# Fitting a minibinder to a germacrene D synthase-like protein

How does a small helical protein cover a greasy surface while satisfying the charges beside it? That is the problem posed by this site on a (-)-germacrene D synthase-like protein from Lamiales, where mostly helical stretches present aliphatic and aromatic side chains next to aspartates and glutamates. Our binder has 72 residues and meets the site chiefly with its second and third helices.

Target sequence: MHQKELSDITQWWKALEFEKKLPFARDRLVECYFWILCVYFEPQYSLARKILTKVIATASTIDDIYDVYGTLDELKLFTDAIEMWDFSAGDQLPSYMQYFYKSLLDVYLEAERES

Starting binder: MSAAEELARRLKEAKGGSFDDEDVIEEGLEIFLVLFREYLRESLDKPREERRRAREEFIAEFLRALRILKDS

A model of the two together, with the target as the first chain:
């Protein structure tokens, strides 16, 4: 079960093409999965582990981008977008941040449909 | 007790009964967004090392809150 879950999350991550932009992103995904697994390890929490891993890994990847590429102005725009929490709020962001922002909102939308 | 831990307790009390997969997702995502917003606000304008420390605290707080949601 856990290997299947990690495989599914890895496939999702690859589809976002973060690996092309962030060579170390895969190691962070596995780390995030294990953080969640340490709390919700029972079989009934399979979907929760997958959803929560996606959000923390996505947020951690954006944080890595801040450390290497982000300017203060870009950080302000991203922070404002997260406060507004609306798809259209991402339109002001640099393209790489738009992608991460909309990916994060999509995880919340996925969770709404699954619940 | 941190703000995240208090939020987790309130959400758990409001739910009542057992806490299933869907409850964890719903409440966990709410807690995540609250903490992520706080992290972004607190780390804006901070040096890289302070942002890294703030991120580590954010992750630790999130995981502690998730444990509160799980524990009775």
């Amino acid at each position: 079960m856990h290997q299947k879950e990690l495989s599914d999350i890895t496939q999702w991550w690859k589809a976002l093409e973060f690996e092309k932009k962030l060579p170390f992103a895969r190691d962070r995904l596995v780390e995030c999965y294990f953080w969640i697994l340490c709390v919700y390890f029972e079989p009934q929490y399979s979907l929760a582990r997958k959803i929560l891993t996606k959000v923390i890994a996505t947020a951690s990847t954006i944080d890595d981008i801040y450390d290497v590429y982000g300017t203060l102005d870009e950080l302000k725009l991203f922070t404002d977008a997260i406060e507004m929490w609306d798809f259209s709020a991402g339109d002001q962001l640099p393209s790489y941040m738009q992608y991460f922002y909309k990916s994060l909102l999509d995880v919340y939308l996925e969770a709404e449909r699954e619940s | 007790m941190s703000a995240a831990e208090e939020l987790a307790r309130r959400l758990k009390e409001a739910k009542g009964g057992s806490f299933d997969d869907e409850d964890v997702i719903e409440e966990g995502l709410e807690i995540f967004l609250v903490l992520f917003r706080e992290y972004l606000r607190e780390s804006l304008d901070k040096p890289r090392e302070e942002r890294r420390r703030a991120r580590e605290e954010f992750i630790a707080e999130f995981l502690r809150a998730l444990r509160i949601l799980k524990d009775s």

Every structure and binding effect here is computed, not measured in a laboratory. We compare each mutant with the parent, meaning the best design so far.

## R41Y and F62Y

Could R41Y with F62Y give the binder a tighter hold on the target? No, the predicted hold stays similar, and we keep the parent. On binder helix 2, Y41 trades arginine's salt bridge with target E83 for packing against T79 and E83. Binder R37 takes up a salt bridge with E83, which may compensate. On helix 3, Y62 touches target I56 just as phenylalanine does.

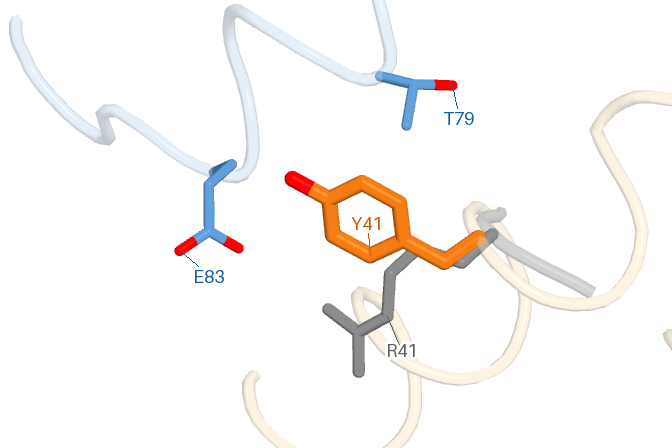
R41Y beside target T79 and E83, with the old side chain gray, the new one orange and target residues blue. Only one of the repeated predictions is pictured each time, with dashes for its possible hydrogen bonds; the description keeps to bonds found in a majority of the models.

## I25V

How would I25V change the binder's engagement with the target? It strengthens predicted engagement, and this mutant becomes the parent. Valine, one carbon smaller, keeps the helix 2 contacts with target L47, A48 and I51, while binder D21 adds a hydrogen bond to the backbone of target S46. Perhaps the smaller side chain lets this end of the helix settle more comfortably.

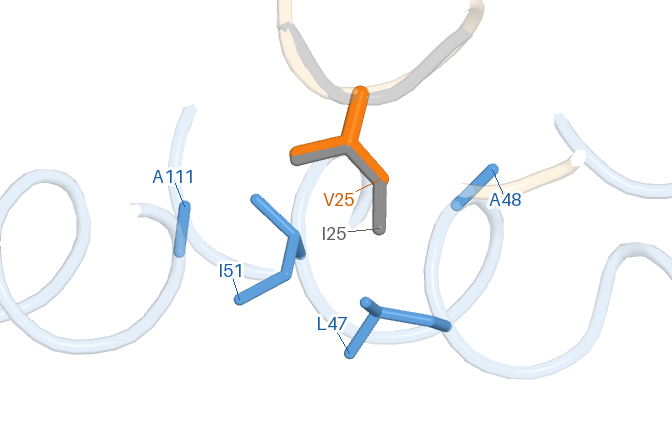
I25V with target L47, A48, I51 and A111.

## V24F and L66F

Do V24F and L66F make a better or a worse binder? A worse one, by prediction, so the parent stays. On helix 2, F24 keeps target Y40 and Y45 but loses A48. On helix 3, F66 retains leucine's contacts with target Y40 and L52 and adds I36. Binder F19 loses its backbone hydrogen bond to target Y45. The new rings may crowd the region around Y40, though we cannot apportion the blame.

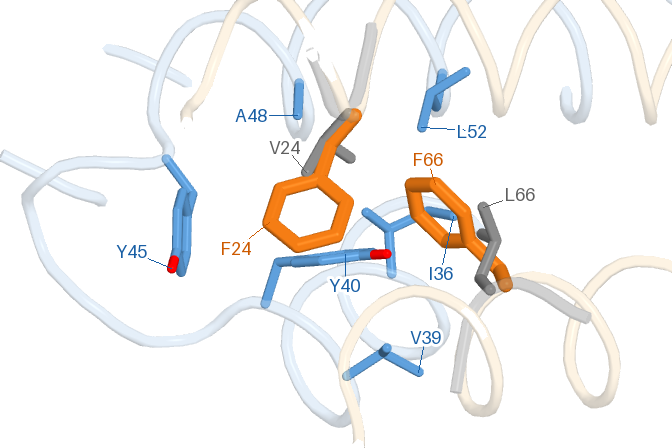
V24F and L66F among target I36, V39, Y40, Y45, A48 and L52.

## R55K

Could R55K tighten the binder's hold? No, the modelled hold is much the same, and the mutation is not kept. Lysine on helix 3 preserves the salt bridge with target D63 and adds one with D64, but also lies near the positive target R28. Either basic side chain seems to suit this acidic patch.

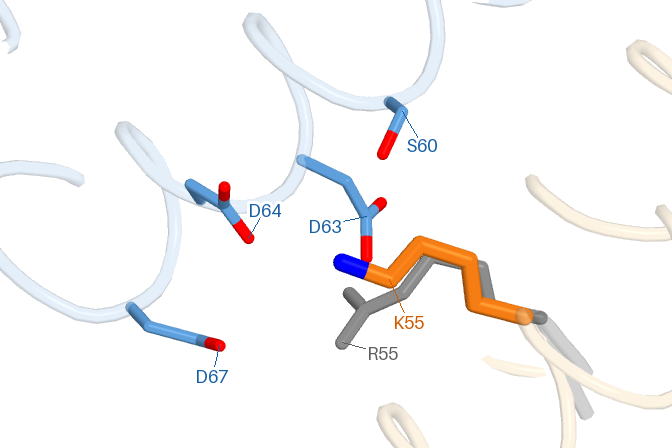
R55K with target S60, D63, D64 and D67.

## E27S and R37A

How would E27S with R37A change engagement? Predicted engagement strengthens, and both helix 2 mutations pass into the parent. Position 27 has no steady target contact before or after. R37 hydrogen-bonds to the backbone of target I82 and E83, whereas alanine only grazes them.

Meanwhile, binder R41 gains target T79 and a salt bridge with D80, and binder F32 reaches target L104, although F19 loses its backbone bond to target Y45. Removing one arginine may free its neighbour to settle among the acids, but neither mutation is tested alone.

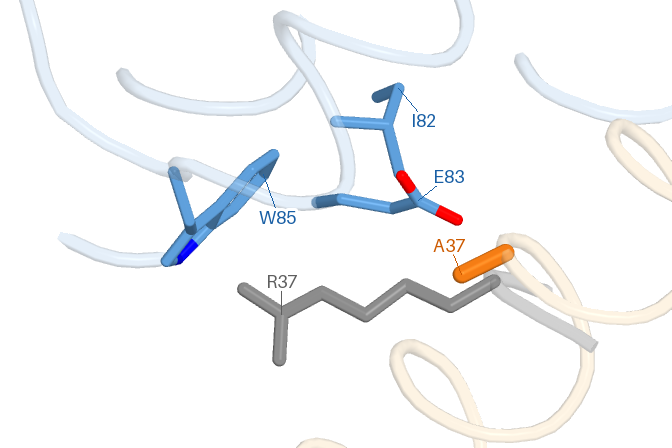
R37A near target I82, E83 and W85.

## D21F and V24F

Is the binder better or worse with D21F and V24F? It is predicted to be far worse, and we discard both. Early in helix 2, D21 hydrogen-bonds to the backbone of target S46, L47 and A48. Phenylalanine's ring cannot make those bonds, and it touches only target Q44 and Y45. F24 again loses target A48. The missing hydrogen bonds are a plausible cost, though the mutations act together.

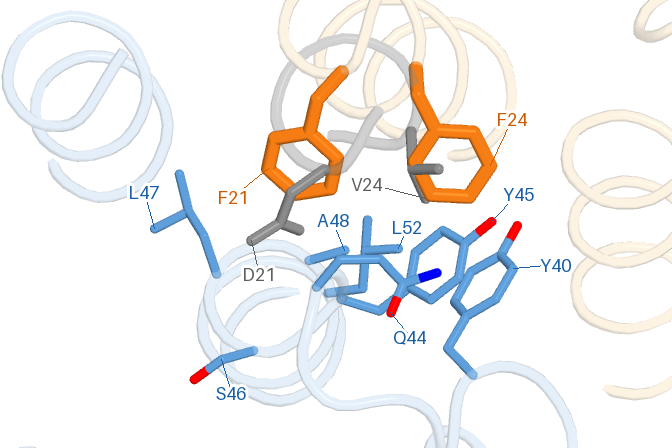
D21F and V24F beside target Y40, Q44, Y45, S46, L47, A48 and L52.

## L29E and L33M

Could L29E with L33M give a tighter hold? No, the computed hold is far looser, so the parent stands. Binder L29, on helix 2, lies against target I51, V55 and Y108. Glutamate hydrogen-bonds to target W85 and still touches Y108, but gives up I51, V55 and the backbone bond to Y108. M33, like leucine, rests on target W85. The likelier trouble is the charge, which is costly to take out of water into greasy surroundings.

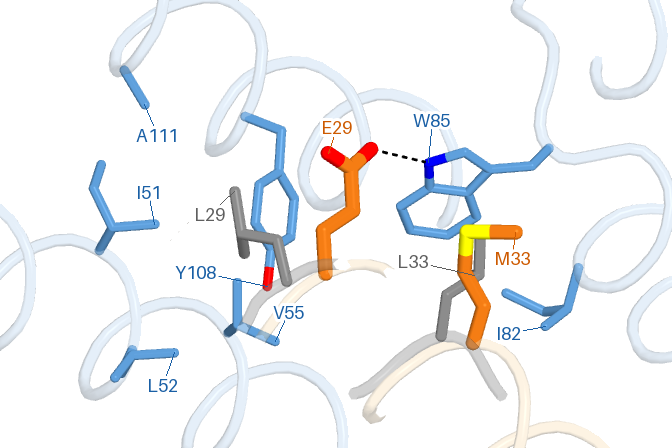
L29E and L33M among target I51, L52, V55, I82, W85, Y108 and A111.

## F32I

What does F32I do to engagement? It greatly weakens it in the model, and is dropped. The ring on helix 2 spans target V55, A59, L104 and Y108, while isoleucine reaches only V55. Farther off, binder D21 loses its bonds to the backbone of target S46 and L47 and bonds to Y45 instead. Being hydrophobic is apparently not enough here without the ring's shape and reach.

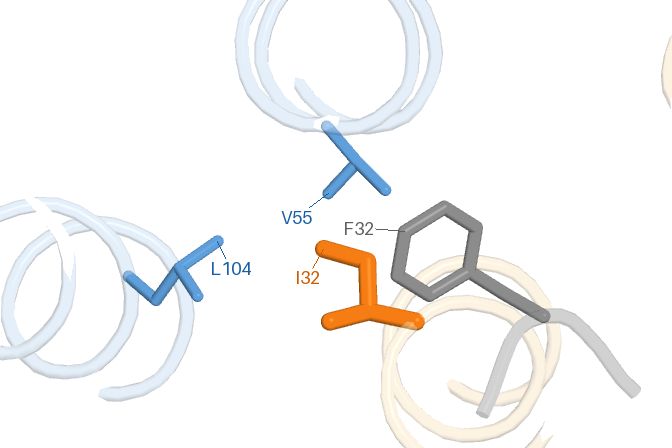
F32I with target V55 and L104, the old binder laid onto the new pose.

## L40W

Would you expect a better or a worse binder from L40W? The prediction is a far worse one, and leucine stays. On helix 2, L40 nestles against target F78, T79 and I82. Tryptophan loses I82 while adding L75 and a hydrogen bond to D63, and binder D21 again slips from target S46 and L47. The large ring may displace the helix at a cost its new contacts cannot repay.

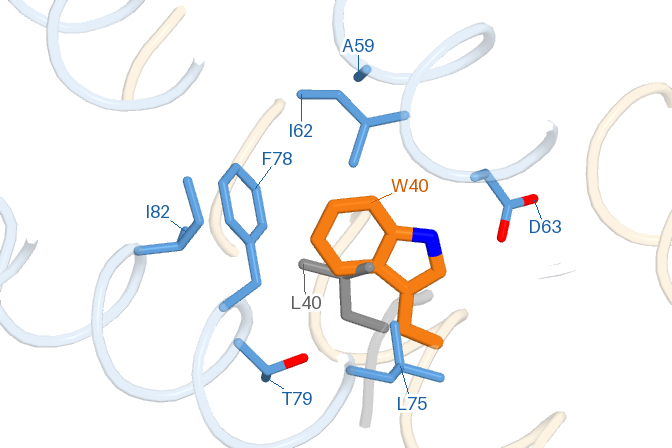
L40W among target A59, I62, D63, L75, F78, T79 and I82.

## L33Y and L44M

Could L33Y and L44M tighten the hold? No, it is predicted to loosen greatly, and neither is kept. Both helix 2 residues touch more of the target: Y33 adds V55 and Y108 to W85, and M44 adds L72 and T79 to L75 and K76. Yet binder D21 loses its bonds to target S46 and L47. The local contacts do not explain the outcome, though a shifted pose might.

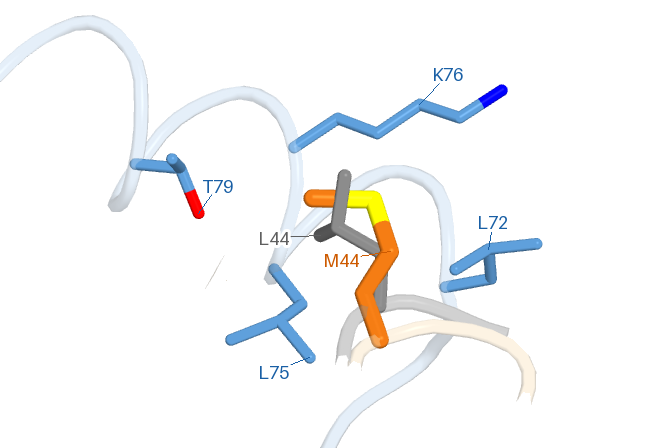
L44M with target L72, L75, K76 and T79.

## R41M

How would R41M change engagement? Modelled engagement weakens greatly, so arginine remains. Methionine touches target K76 and T79 but cannot form the salt bridges with D80 and E83, and binder D21 slips as before. Recall that R41Y is tolerated in an earlier design, where binder R37 can pair with target E83. With alanine now at 37, that substitute is gone, which may explain the difference.

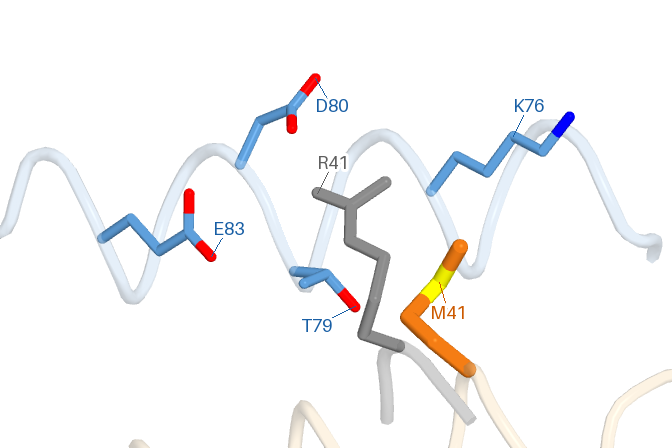
R41M with target K76, T79, D80 and E83.

## F32G and R55K

Do F32G and R55K yield a better or a worse binder? A worse one, the model says, and the parent is unchanged. Glycine gives up target V55, A59 and L104 and scarcely brushes Y108. K55 pairs with target D63 and D64, as it does when tried alone to little effect, so suspicion falls on the missing ring. Binder L33 moves onto target Y108, possibly cushioning the loss.

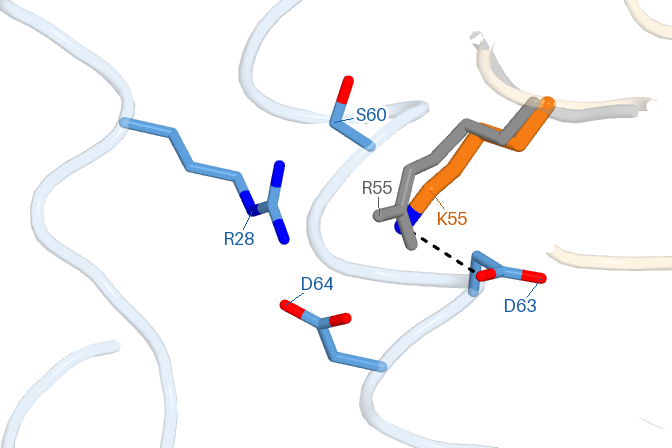
R55K with target R28, S60, D63 and D64.

## L33I and L40Y

Could L33I with L40Y give a tighter hold? No, a far looser one is predicted, and we pass over both. I33 keeps target W85, but Y40 leaves target F78, T79 and I82 for I62. Binder F32 also loses target L104, and L29 its backbone bond to target Y108. A ring at 40 again seems to fit poorly, although I33 may contribute.

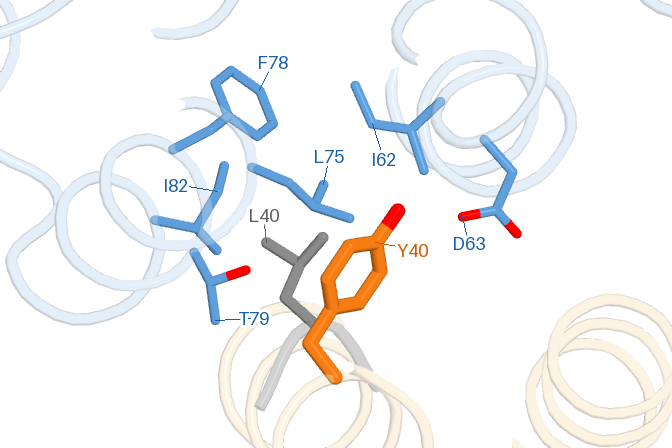
L40Y among target I62, D63, L75, F78, T79 and I82.

## L40M

How does engagement respond to L40M? It weakens in the prediction, and the parent stays. Methionine touches target L75 and T79 but loses F78 and I82, while binder F32 loses target L104. Since methionine is close to leucine in size, this spot probably selects for leucine's branched shape too.

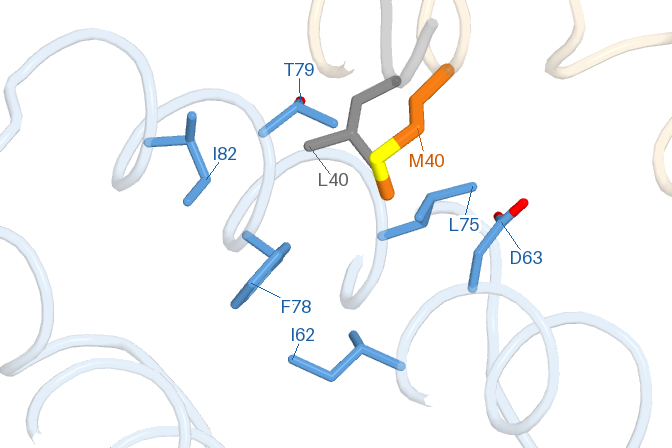
L40M among target I62, D63, L75, F78, T79 and I82.

## L66P

Does L66P make the binder better or worse? Far worse, by computation, so it is discarded. Proline preserves the contact and backbone hydrogen bond with target Y40 but no longer reaches L52. It also lacks the amide hydrogen that a helix uses for its own bonding, so it may distort the end of binder helix 3.

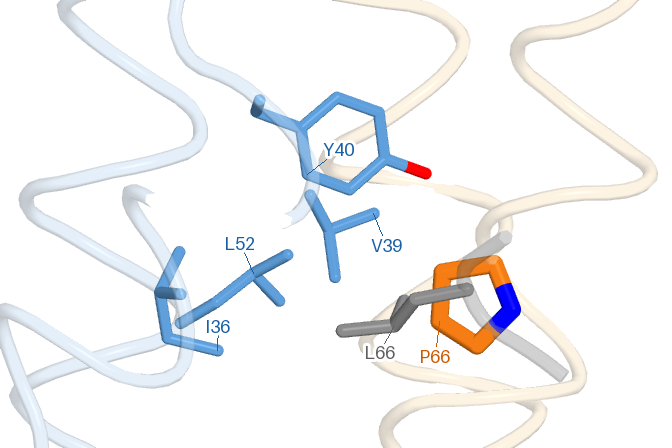
L66P near target I36, V39, Y40 and L52.

## L40Y and L44F

Could L40Y and L44F tighten the hold? No, the expected hold is far looser, and neither carries forward. F44 keeps target L75 and K76 and adds L72. Y40 abandons target F78, T79 and I82, this time for D63 and L75. Every replacement tried at binder position 40 loses target I82, which suggests that Y40 is the main liability.

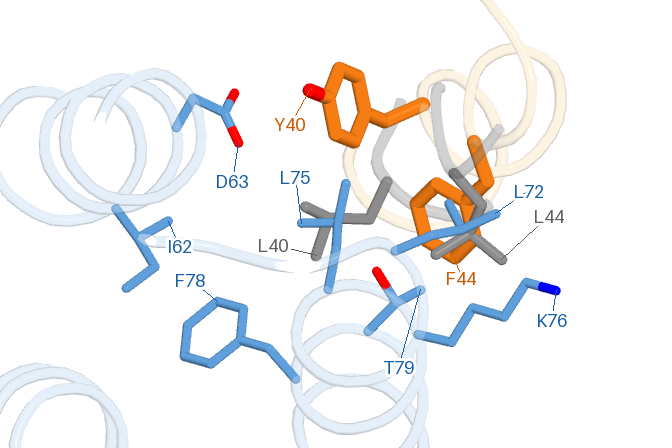
L40Y and L44F with target I62, D63, L72, L75, K76, F78 and T79.

## F19Y and F32L

How would F19Y with F32L change engagement? Predicted engagement weakens, and we keep the parent. In the loop before helix 2, F19 only skims target Y45, while Y19 makes a backbone hydrogen bond to it. L32 keeps target V55 and adds I56, but loses A59, L104 and Y108. This fits a preference for the ring at 32, though the pairing prevents a firm assignment.

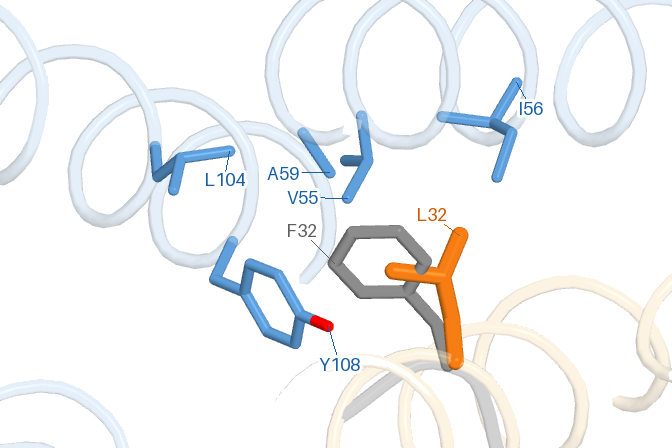
F32L with target V55, I56, A59, L104 and Y108.

## F58K

Is the binder better or worse with F58K? Neither: it is predicted to stay comparable, and the parent is retained. On helix 3, F58 touches target A59, whereas lysine makes no steady contact. Binder F32 loses target L104 and binder I59 loses target I56, so these contacts can evidently lapse at little modelled cost.

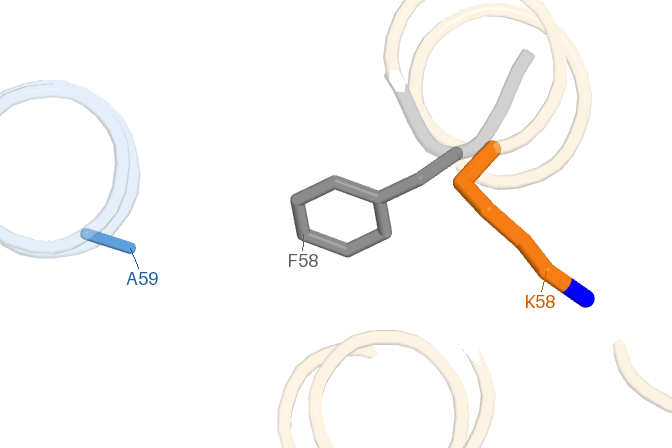
F58K near target A59.

## What this target wants from a binder

The best design carries I25V, E27S and R37A. It is predicted to bind far better than the start, with a confidently modelled interface.

Final binder: MSAAEELARRLKEAKGGSFDDEDVVESGLEIFLVLFAEYLRESLDKPREERRRAREEFIAEFLRALRILKDS

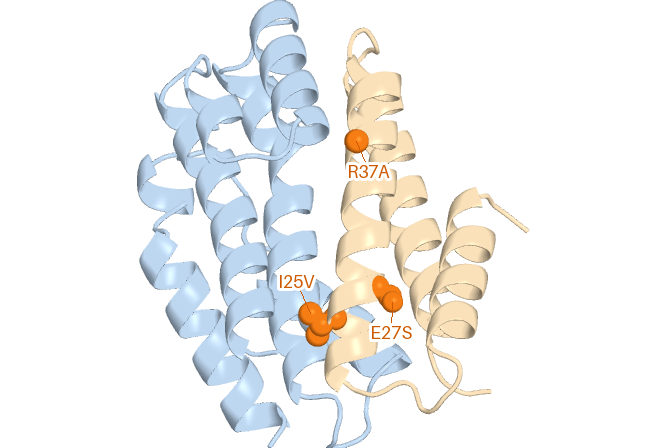
The final complex, target pale blue and binder pale orange, with side chains that differ from the start as orange spheres.

The predictions favor a closely fitted hydrophobic face on binder helix 2: a small valine at 25, leucine at 29 against target I51, V55 and Y108, phenylalanine at 32 across target V55, A59, L104 and Y108, and leucine at 40 against target F78, T79 and I82. On helix 3, they favor keeping leucine at 66, beside target Y40 and L52.

Around that face, they favor aspartate at binder 21 for the backbone of target S46 to A48, arginine at 41 for target D80 and E83, and arginine or lysine at 55 for target D63. Serine at 27 and alanine at 37 are favored as a pair, while 58 appears forgiving.

They disfavor proline at binder 66, rings or methionine at 40, smaller side chains at 32, and an uncharged methionine at 41 when 37 is alanine. From paired mutations, they also caution against a charge at 29 and rings at 21 and 24. Throughout, they favor a matching shape and charge over simply touching more of the target.